The target was a DUF86 domain-containing protein from Hymenobacter.

Target sequence: MHIRDEVLFLQRCRSAYELGTIIHDETLSRAVVRSLEIIGEATKHVPLAWRDAYSQVQWKGIAGIRDRMIHHYFDIDFEIVAAVLENDLDTLGKTVALMLSELIDNPLHFS

Starting nanobody, numbered sequentially along the chain: EVQLVESGGGQVETGGSLRLSCQASGSISIFNALAWFRQRPGKEREFVATIFRRSGSTVYGSSVKGRFTISRDNAKSTVYLQMNSLKPEDTAVYYCYAKRGFTPSWGQGTQVTVSS

This is the structural model for those sequences.
Amino acid sequence: MHIRDEVLFLQRCRSAYELGTIIHDETLSRAVVRSLEIIGEATKHVPLAWRDAYSQVQWKGIAGIRDRMIHHYFDIDFEIVAAVLENDLDTLGKTVALMLSELIDNPLHFS
Amino acid sequence: EVQLVESGGGQVETGGSLRLSCQASGSISIFNALAWFRQRPGKEREFVATIFRRSGSTVYGSSVKGRFTISRDNAKSTVYLQMNSLKPEDTAVYYCYAKRGFTPSWGQGTQVTVSS
């Protein structure tokens, strides 16, 4: 649930603003980094079996995204932020939507 | 606390080229990203180009892609913007930008005027 909500927020940001604006605007960049942190933490709770079944998503990279992009408060790798927004976000969003649909239709698929 | 000073602005004809420079008062390697922004007359400041610290990859605004090139020289603590195929709509004050964490540092701006 949280992954989908955060992906939708990030997709709205990407739709409304150029990538360079997102990563350099102080307010937008803080919100985006926070959303990516939430996604990374929530991803750690996706069962391994589901991550293996939906291998189109780079689950390991997403689960570790906080450590990949944030080393210190003043040392944020915005290249990783930009890459996730451009390359990974849509696949993650579609995949999470499929997983939620399967949970509704087949509740025996448990974490 | 890092000062950014732009230079290389001026007047140029449509189709011409200019190279902007931005000199930093200290090392630019501490910044996660370096960028150029511009403010056209009567408009809000807008993104032009960025170059990232880690790999040196670049992102460009849609109105300048293919015409402008951002680059850097860490040894000289300098960021560059090569502007080719200039158009009257490129007339603006151009600002150097450096980002450390979420915190921006801005230059004072240099005027670029493209005559038709």
């Amino acid at each position: 649930m949280h992954i989908r909500d955060e992906v939708l927020f990030l997709q709205r940001c990407r739709s409304a603003y150029e990538l360079g604006t997102i990563i350099h605007d102080e307010t937008l960049s803080r919100a985006v980094v926070r959303s990516l942190e939430i996604i990374g933490e929530a991803t750690k709770h996706v069962p391994l079996a589901w991550r293996d079944a939906y291998s189109q998503v780079q689950w390991k990279g997403i689960a570790g995204i906080r450590d990949r992009m944030i080393h210190h408060y003043f040392d944020i790798d915005f290249e990783i932020v930009a890459a996730v927004l451009e390359n990974d976000l849509d696949t993650l969003g579609k995949t999470v939507a499929l997983m939620l649909s399967e949970l509704i239709d087949n509740p025996l698929h448990f974490s | 606390e890092v000062q950014l000073v732009e230079s290389g602005g001026g007047q140029v004809e449509t189709g011409g080229s200019l190279r902007l420079s931005c000199q930093a008062s200290g090392s630019i390697s501490i910044f996660n990203a370096l960028a150029w922004f511009r403010q056209r007359p009567g408009k809000e400041r807008e993104f032009v180009a960025t170059i990232f610290r880690r790999s040196g990859s670049t992102v460009y605004g849609s109105s300048v892609k293919g015409r402008f090139t951002i680059s850097r020289d860490n040894a000289k603590s300098t960021v560059y913007l090569q502007m080719n195929s200039l158009k009257p709509e490129d007339t603006a004050v151009y600002y150097c930008y450096a980002k450390r964490g979420f915190t921006p540092s801005w230059g004072q701006g240099t005027q670029v005027t493209v005559s038709s």

All structures and binding outcomes here were computed rather than measured.

## Asn32Ile and Phe52Met

In the Asn32Ile, Phe52Met mutant, the binder's predicted hold was far weaker than that of its parent, the starting design. In CDR1, Ile32 gave up Asn32's hydrogen bond to the backbone of target Ile76. In CDR2, Phe52 had lain against target Ile23, Phe78, Glu79 and Ala82, whereas Met52 reached only Ile23. Either loss could have mattered.

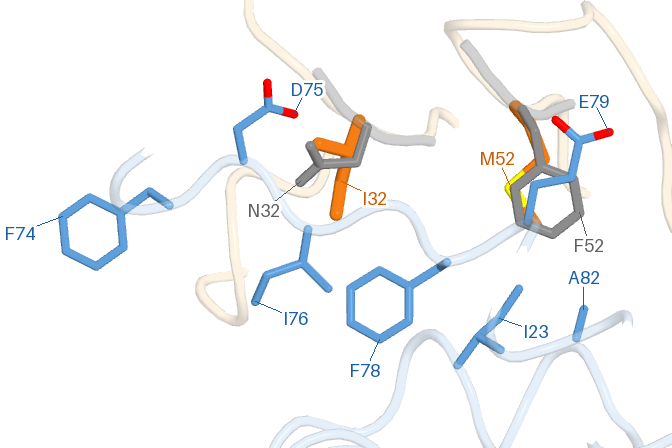
Asn32Ile and Phe52Met near target Ile23, Ile76 and Phe78, with old side chains gray, new ones orange and target residues blue. Each close-up shows one of several predicted models, with close polar atoms joined by dashes; the text counts only contacts that most of the models share.

## Phe52Tyr and Arg100Ile

Phe52Tyr with Arg100Ile gave a predicted loss. Tyr52 kept most of the ring's contacts but not target Ala82, and neighbouring binder residues lost bonds to target Glu79. In CDR3, Ile100 only grazed target Phe74, against which the arginine had rested. The two effects could not be separated.

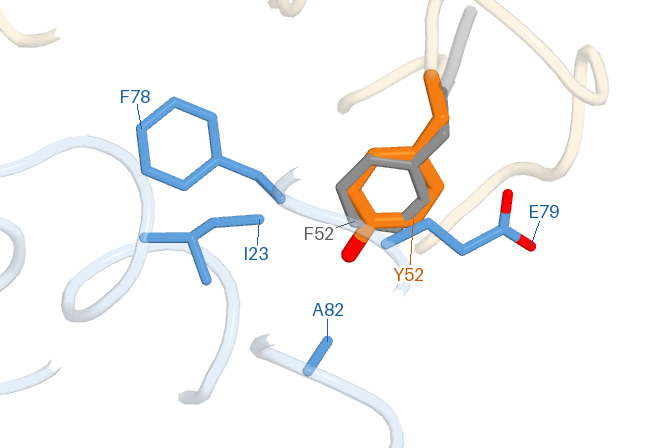
Phe52Tyr beside target Ile23, Phe78, Glu79 and Ala82.

## Ala33Leu and Pro104Arg

Carrying Ala33Leu and Pro104Arg, the binder was predicted to bind worse than the parent. Both replacements turned marginal positions into contacts: Leu33 met target Ile23, His24 and Phe78, and Arg104 formed a salt bridge with target Glu26. However, binder Ala35 and Lys99 lost their packing against target His24, so the added bulk may have displaced existing interactions.

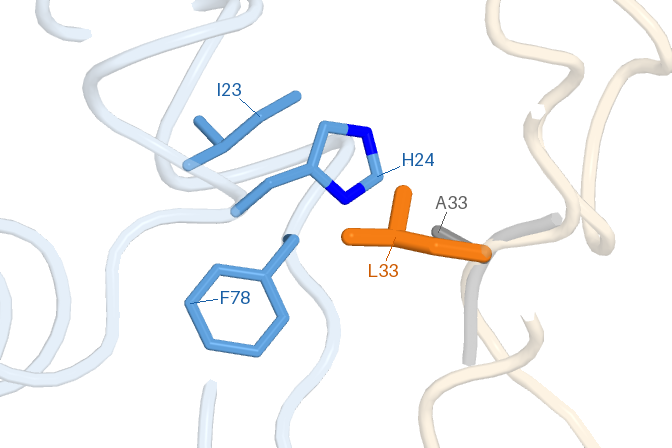
Ala33Leu beside target Ile23, His24 and Phe78.

## Phe52Trp

Phe52Trp was expected to weaken binding. Like tyrosine, the larger ring retained target Ile23, Phe78 and Glu79 but missed Ala82. Binder Arg54, Ser55 and Ser57 each lost a bond to target Glu79, suggesting that phenylalanine fitted this patch while holding CDR2 in position around the carboxylate.

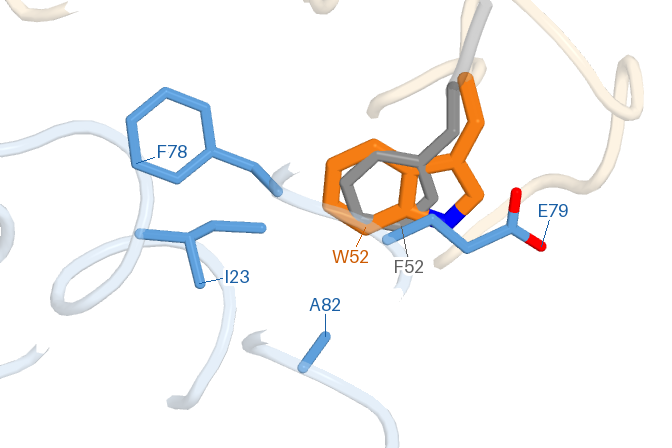
Phe52Trp beside target Ile23, Phe78, Glu79 and Ala82.

## Thr50Val and Phe102His

With Thr50Val and Phe102His, the modelled binder greatly underperformed the parent and had no reliable placement on the target. Valine removed the CDR2 hydroxyl that had bonded to target His24. Histidine put a smaller, polar ring where CDR3's Phe102 had contacted target Ser29, Arg30, Val33, Ile76 and Phe78. Either could have been responsible.

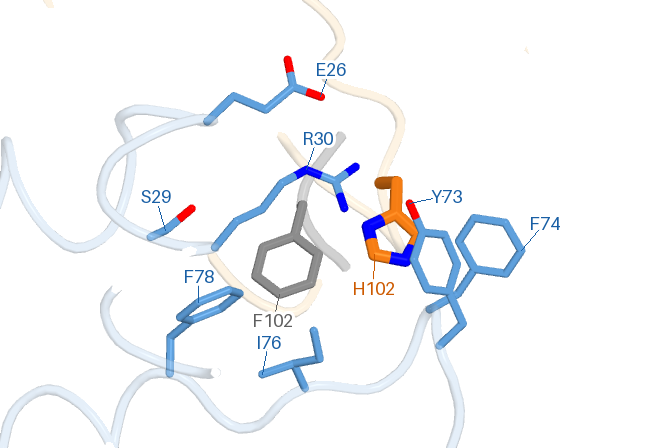
Phe102His laid onto the parent's pose, near target Ser29, Arg30, Ile76 and Phe78.

## Thr50Val and Ser55Gly

In the Thr50Val, Ser55Gly mutant, the predicted hold was much weaker, and the binding position was again uncertain. Both replacements removed hydroxyls, Thr50's having bonded to target His24 and Ser55's to target Glu79. Two large losses sharing Thr50Val cast suspicion on it, although it was never tried alone.

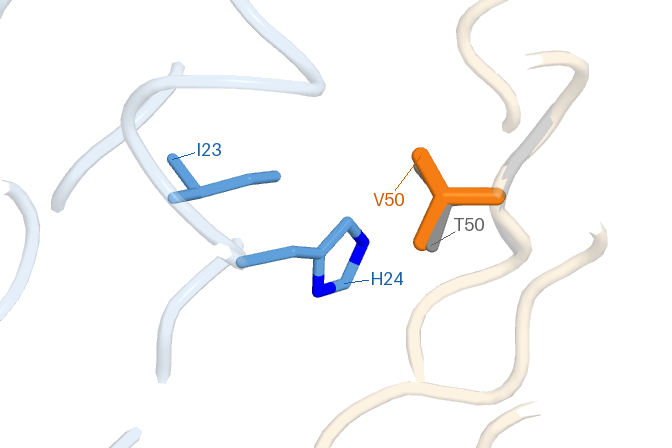
Thr50Val laid onto the parent's pose, near target Ile23 and His24.

## Ser57Gly

For Ser57Gly, the computed verdict was neutral, and the parent was kept. This CDR2 serine had hydrogen-bonded to target Glu79, which glycine scarcely reached. The bond appeared dispensable, perhaps because binder Arg54 and Ser55 already engaged the same carboxylate.

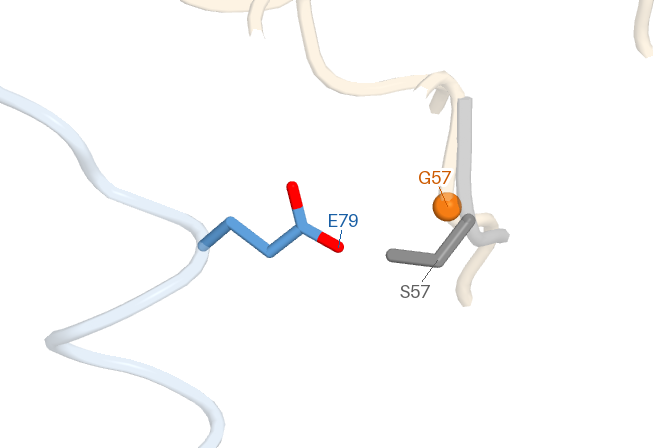
Ser57Gly beside target Glu79.

## Phe102Thr

Carrying Phe102Thr, the binder was predicted to bind far worse. Threonine lost the ring's whole footprint, from target Ser29 and Val33 across to Ile76 and Phe78, and merely brushed Phe74. Binder Arg53's salt bridge to target Asp75 also disappeared. A large nonpolar side chain here probably anchored CDR3.

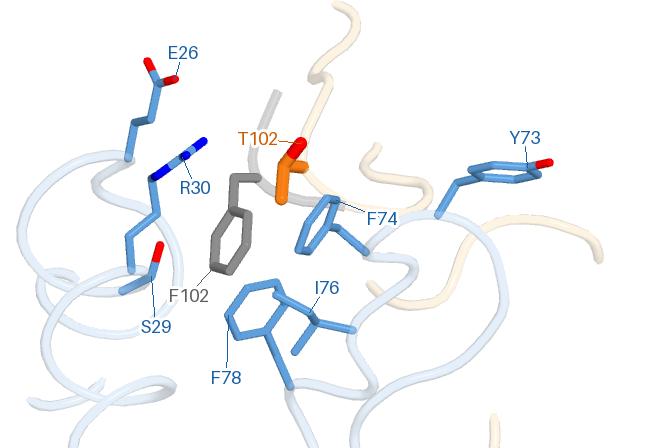
Phe102Thr near target Ser29, Arg30, Phe74, Ile76 and Phe78.

## Phe52Glu

Phe52Glu was expected to make binding much weaker, and no dependable complex emerged. In the parent's arrangement, a carboxylate would have faced nonpolar target Ile23 and Phe78 and the like charge of Glu79. Lost ring packing, burial of charge and repulsion could all have contributed.

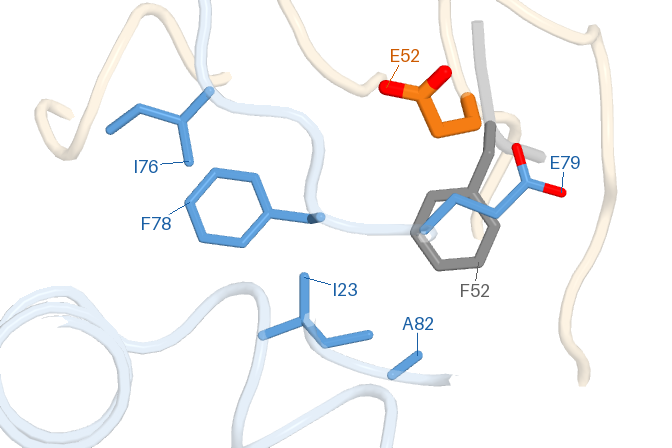
Phe52Glu near target Ile23, Phe78, Glu79 and Ala82.

## Tyr97Phe and Gly101Ala

With Tyr97Phe and Gly101Ala in CDR3, the modelled binder performed like the parent, which was retained. Phe97 still lay against target His24 without the tyrosine's hydrogen bonds to it. Ala101 traded a backbone hydrogen bond to target Phe74 for packing. Those bonds seemed unnecessary, unless a new one from binder Lys99 to the target Ile23 backbone compensated.

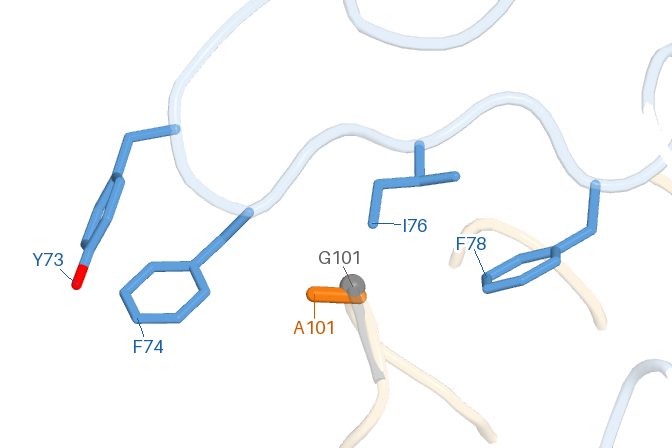
Gly101Ala near target Tyr73, Phe74, Ile76 and Phe78.

## Ser57Tyr and Lys99Phe

In the Ser57Tyr, Lys99Phe mutant, the predicted hold was far weaker, with no trustworthy docking. Ser57 had bonded to target Glu79, and CDR3's Lys99 had lain against target His24 and Phe78. Losing the serine's bond had been tolerated before, which pointed instead to added bulk at either site or removal of the lysine.

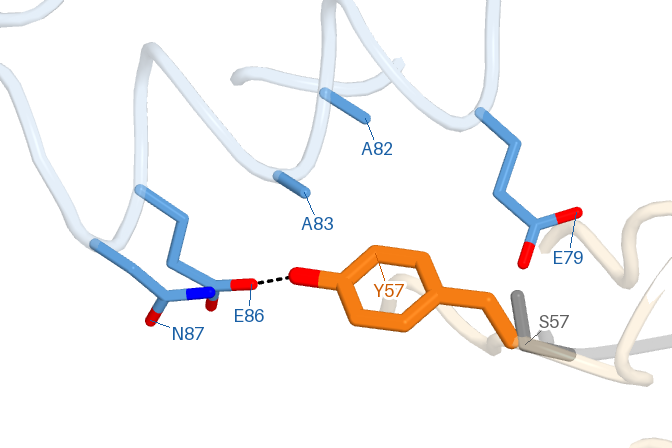
Ser57Tyr near target Glu79, Ala82, Glu86 and Asn87.

## Lys99Glu

Lys99Glu alone gave a large predicted loss and left the complex poorly defined. Glutamate shortened the chain that had contacted target His24 and Phe78 and reversed its charge. Lysine probably suited the site by combining a long aliphatic stem with an amine able to donate hydrogen bonds.

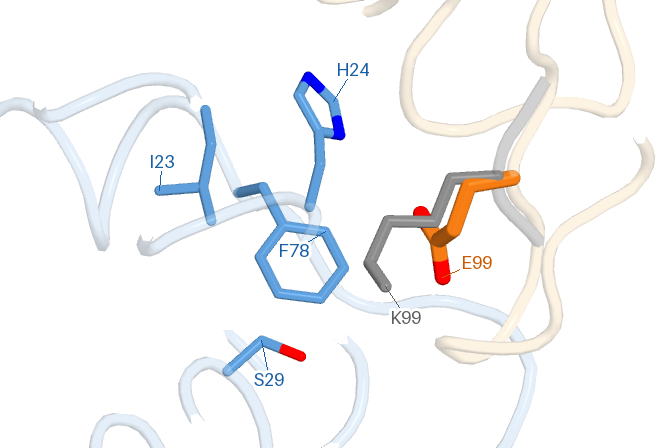
Lys99Glu laid onto the parent's pose, near target Ile23, His24, Ser29 and Phe78.

## Asn32Phe

Carrying Asn32Phe, the binder was predicted to bind worse than the parent. The ring gained contacts with target His71, Asp75 and Asp77, but left Phe78 and lost the hydrogen bond to the Ile76 backbone. As with isoleucine, nonpolar contact apparently did not make up for an amide suited to this loop's backbone.

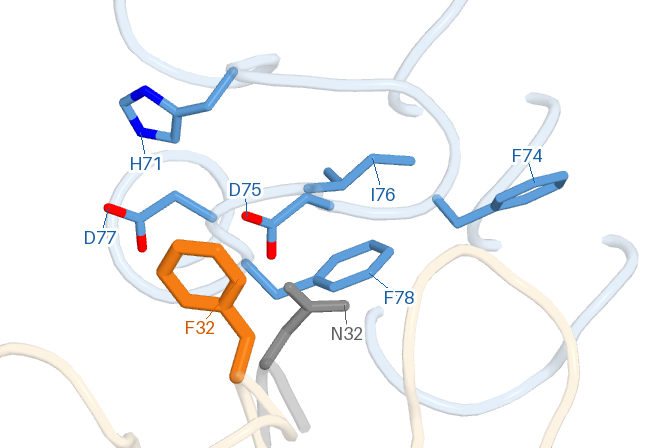
Asn32Phe near target His71, Asp75, Ile76, Asp77 and Phe78.

## Ala35His

Ala35His was expected to weaken binding greatly, and the mutant could not be placed reliably. Ala35, at the end of CDR1, had sat against target His24, which binder Phe37, Phe47, Thr50 and Tyr97 also surrounded. There was probably no room for another ring.

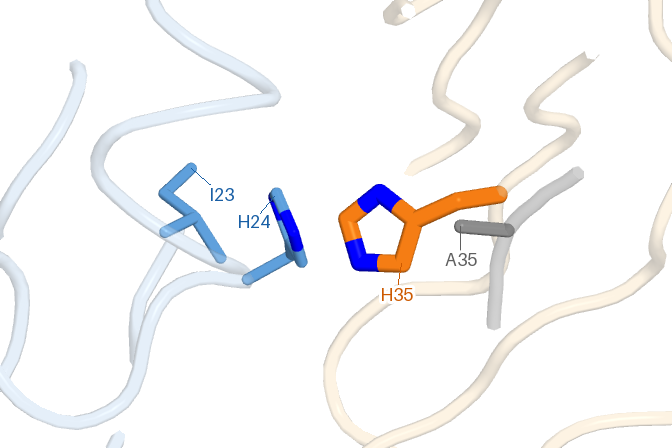
Ala35His beside target Ile23 and His24.

## Arg53Thr

With Arg53Thr, the modelled binder performed about as well as the parent and did not replace it. Threonine lost this CDR2 position's salt bridge to target Asp75 and made no lasting contact. Binder Arg54 gained a bridge to Asp75 while giving up target Glu79, so the neighbouring arginine may have covered the loss.

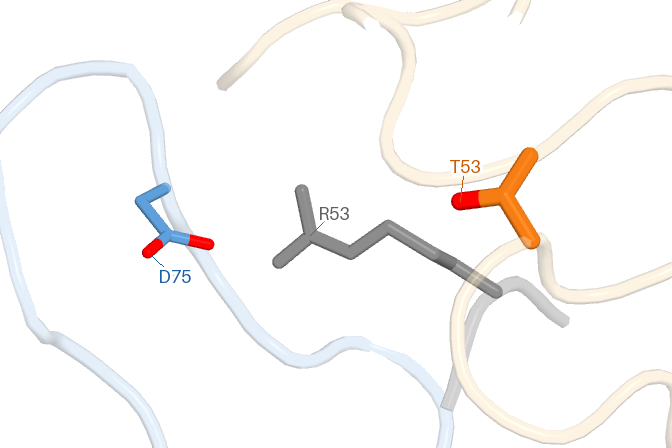
Arg53Thr near target Asp75.

## Ala35Thr and Lys99Ser

In the Ala35Thr, Lys99Ser mutant, the predicted hold was much weaker and the binder's orientation unresolved. Threonine added a branched side chain next to target His24, while serine removed the long stem that had met target His24 and Phe78. Both positions had been sensitive alone, so neither could be singled out.

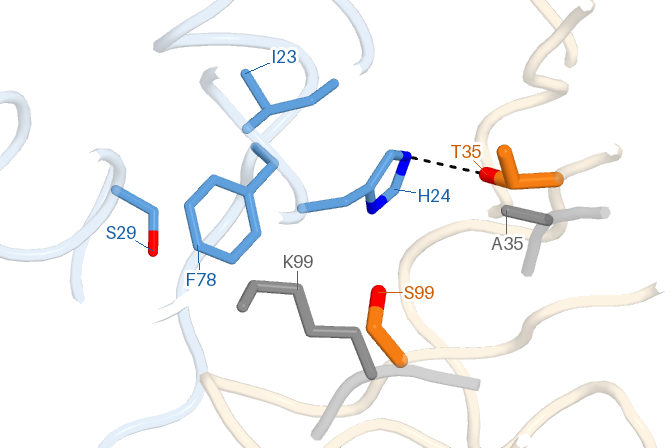
Lys99Ser and Ala35Thr near target Ile23, His24, Ser29 and Phe78.

## Tyr97Leu

Tyr97Leu gave a predicted gain and became the parent. Leucine stayed against target His24 but shed the tyrosine's hydrogen bonds. Binder Lys99 gained a bond to the target Ile23 backbone, and Arg100 gained a salt bridge to target Asp75 and a backbone bond to Ile76. Since the mutant carrying Phe97 had been neutral, reduced bulk, more than hydroxyl removal, may have let CDR3 settle better.

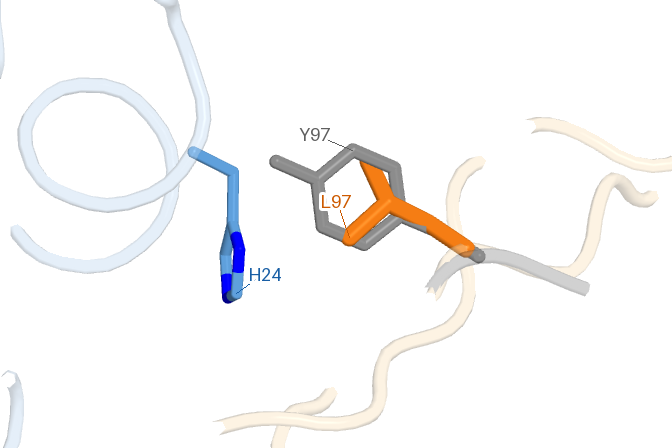
Tyr97Leu beside target His24.

## Leu97Gly and Thr103Ser

Carrying Leu97Gly and Thr103Ser, the binder was predicted to bind better than the Leu97 parent, and both replacements were carried forward. Gly97 no longer contacted target His24, while CDR3's Ser103 preserved the threonine's hydrogen bond to target Glu26. Binder Lys99 added a bond to target Ser29, though Phe47 lost target His24 and Phe52 lost target Ile23. Extra room for CDR3 may again have helped, but neither replacement was isolated.

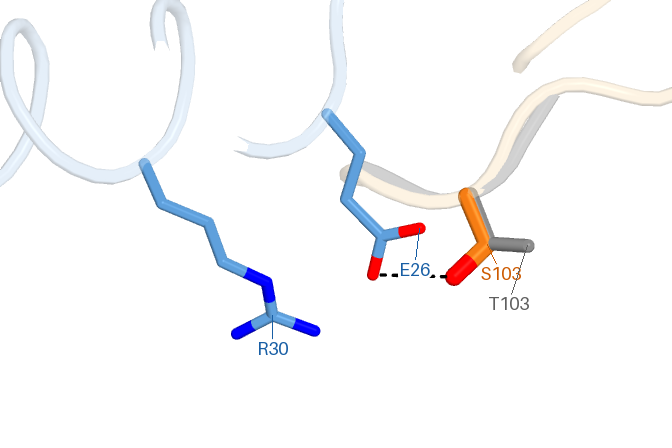
Thr103Ser near target Glu26 and Arg30.

## Ser55Arg and Ser103Tyr

Ser55Arg with Ser103Tyr was expected to leave binding about the same, so the parent stayed. Arg55 replaced the serine's side-chain hydrogen bond with salt bridges to target Asp77 and Glu79, while binder Arg54 lost its bridge to Glu79. Tyr103 exchanged the bond to target Glu26 for bonds to Arg30 and Tyr73 and broader packing. The contacts did not explain why this larger footprint brought no benefit.

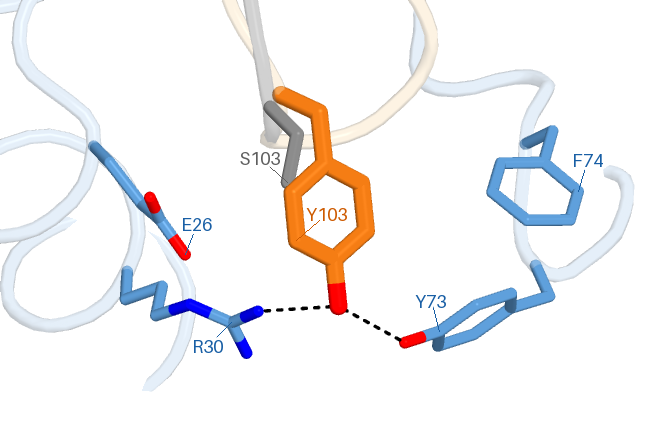
Ser103Tyr near target Glu26, Arg30, Tyr73 and Phe74.

## What the predictions favored

The best design differed from the start by Tyr97Gly and Thr103Ser. It was predicted to bind better, with a confidently modelled interface.

Final sequence: EVQLVESGGGQVETGGSLRLSCQASGSISIFNALAWFRQRPGKEREFVATIFRRSGSTVYGSSVKGRFTISRDNAKSTVYLQMNSLKPEDTAVYYCGAKRGFSPSWGQGTQVTVSS

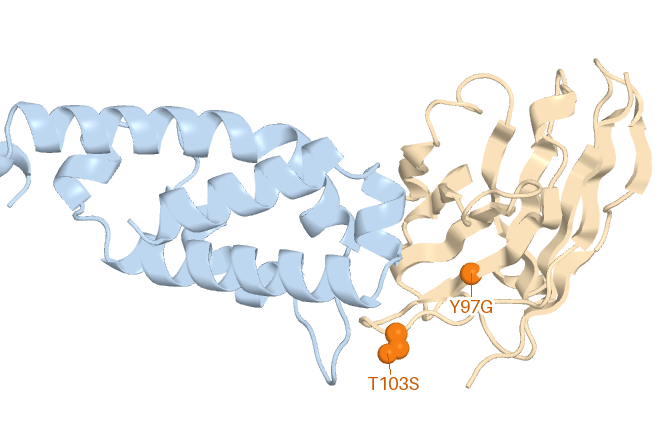
The final complex, with the target pale blue, the binder pale orange and side chains that differ from the start as orange spheres.

The predictions favored two phenylalanine anchors on the binder: Phe52 against target Phe78, Glu79 and Ala82, and Phe102 against target Ser29, Arg30, Val33 and Ile76. Around target His24, they favored a small Ala35, the long, positive Lys99, little bulk at position 97 and, less certainly, the Thr50 hydroxyl. Along the target's acidic stretch, they favored Asn32 bonding to the Ile76 backbone, with arginines and serines meeting Asp75, Asp77 and Glu79. Binder Arg53 and Ser57 were individually dispensable, and a serine at 103 sufficed to engage target Glu26.

They argued against replacing either anchor, putting acidic residues at binder positions 52 or 99, making position 32 hydrophobic, or crowding target His24. Added contacts alone were a poor guide, as both predicted gains came with smaller side chains.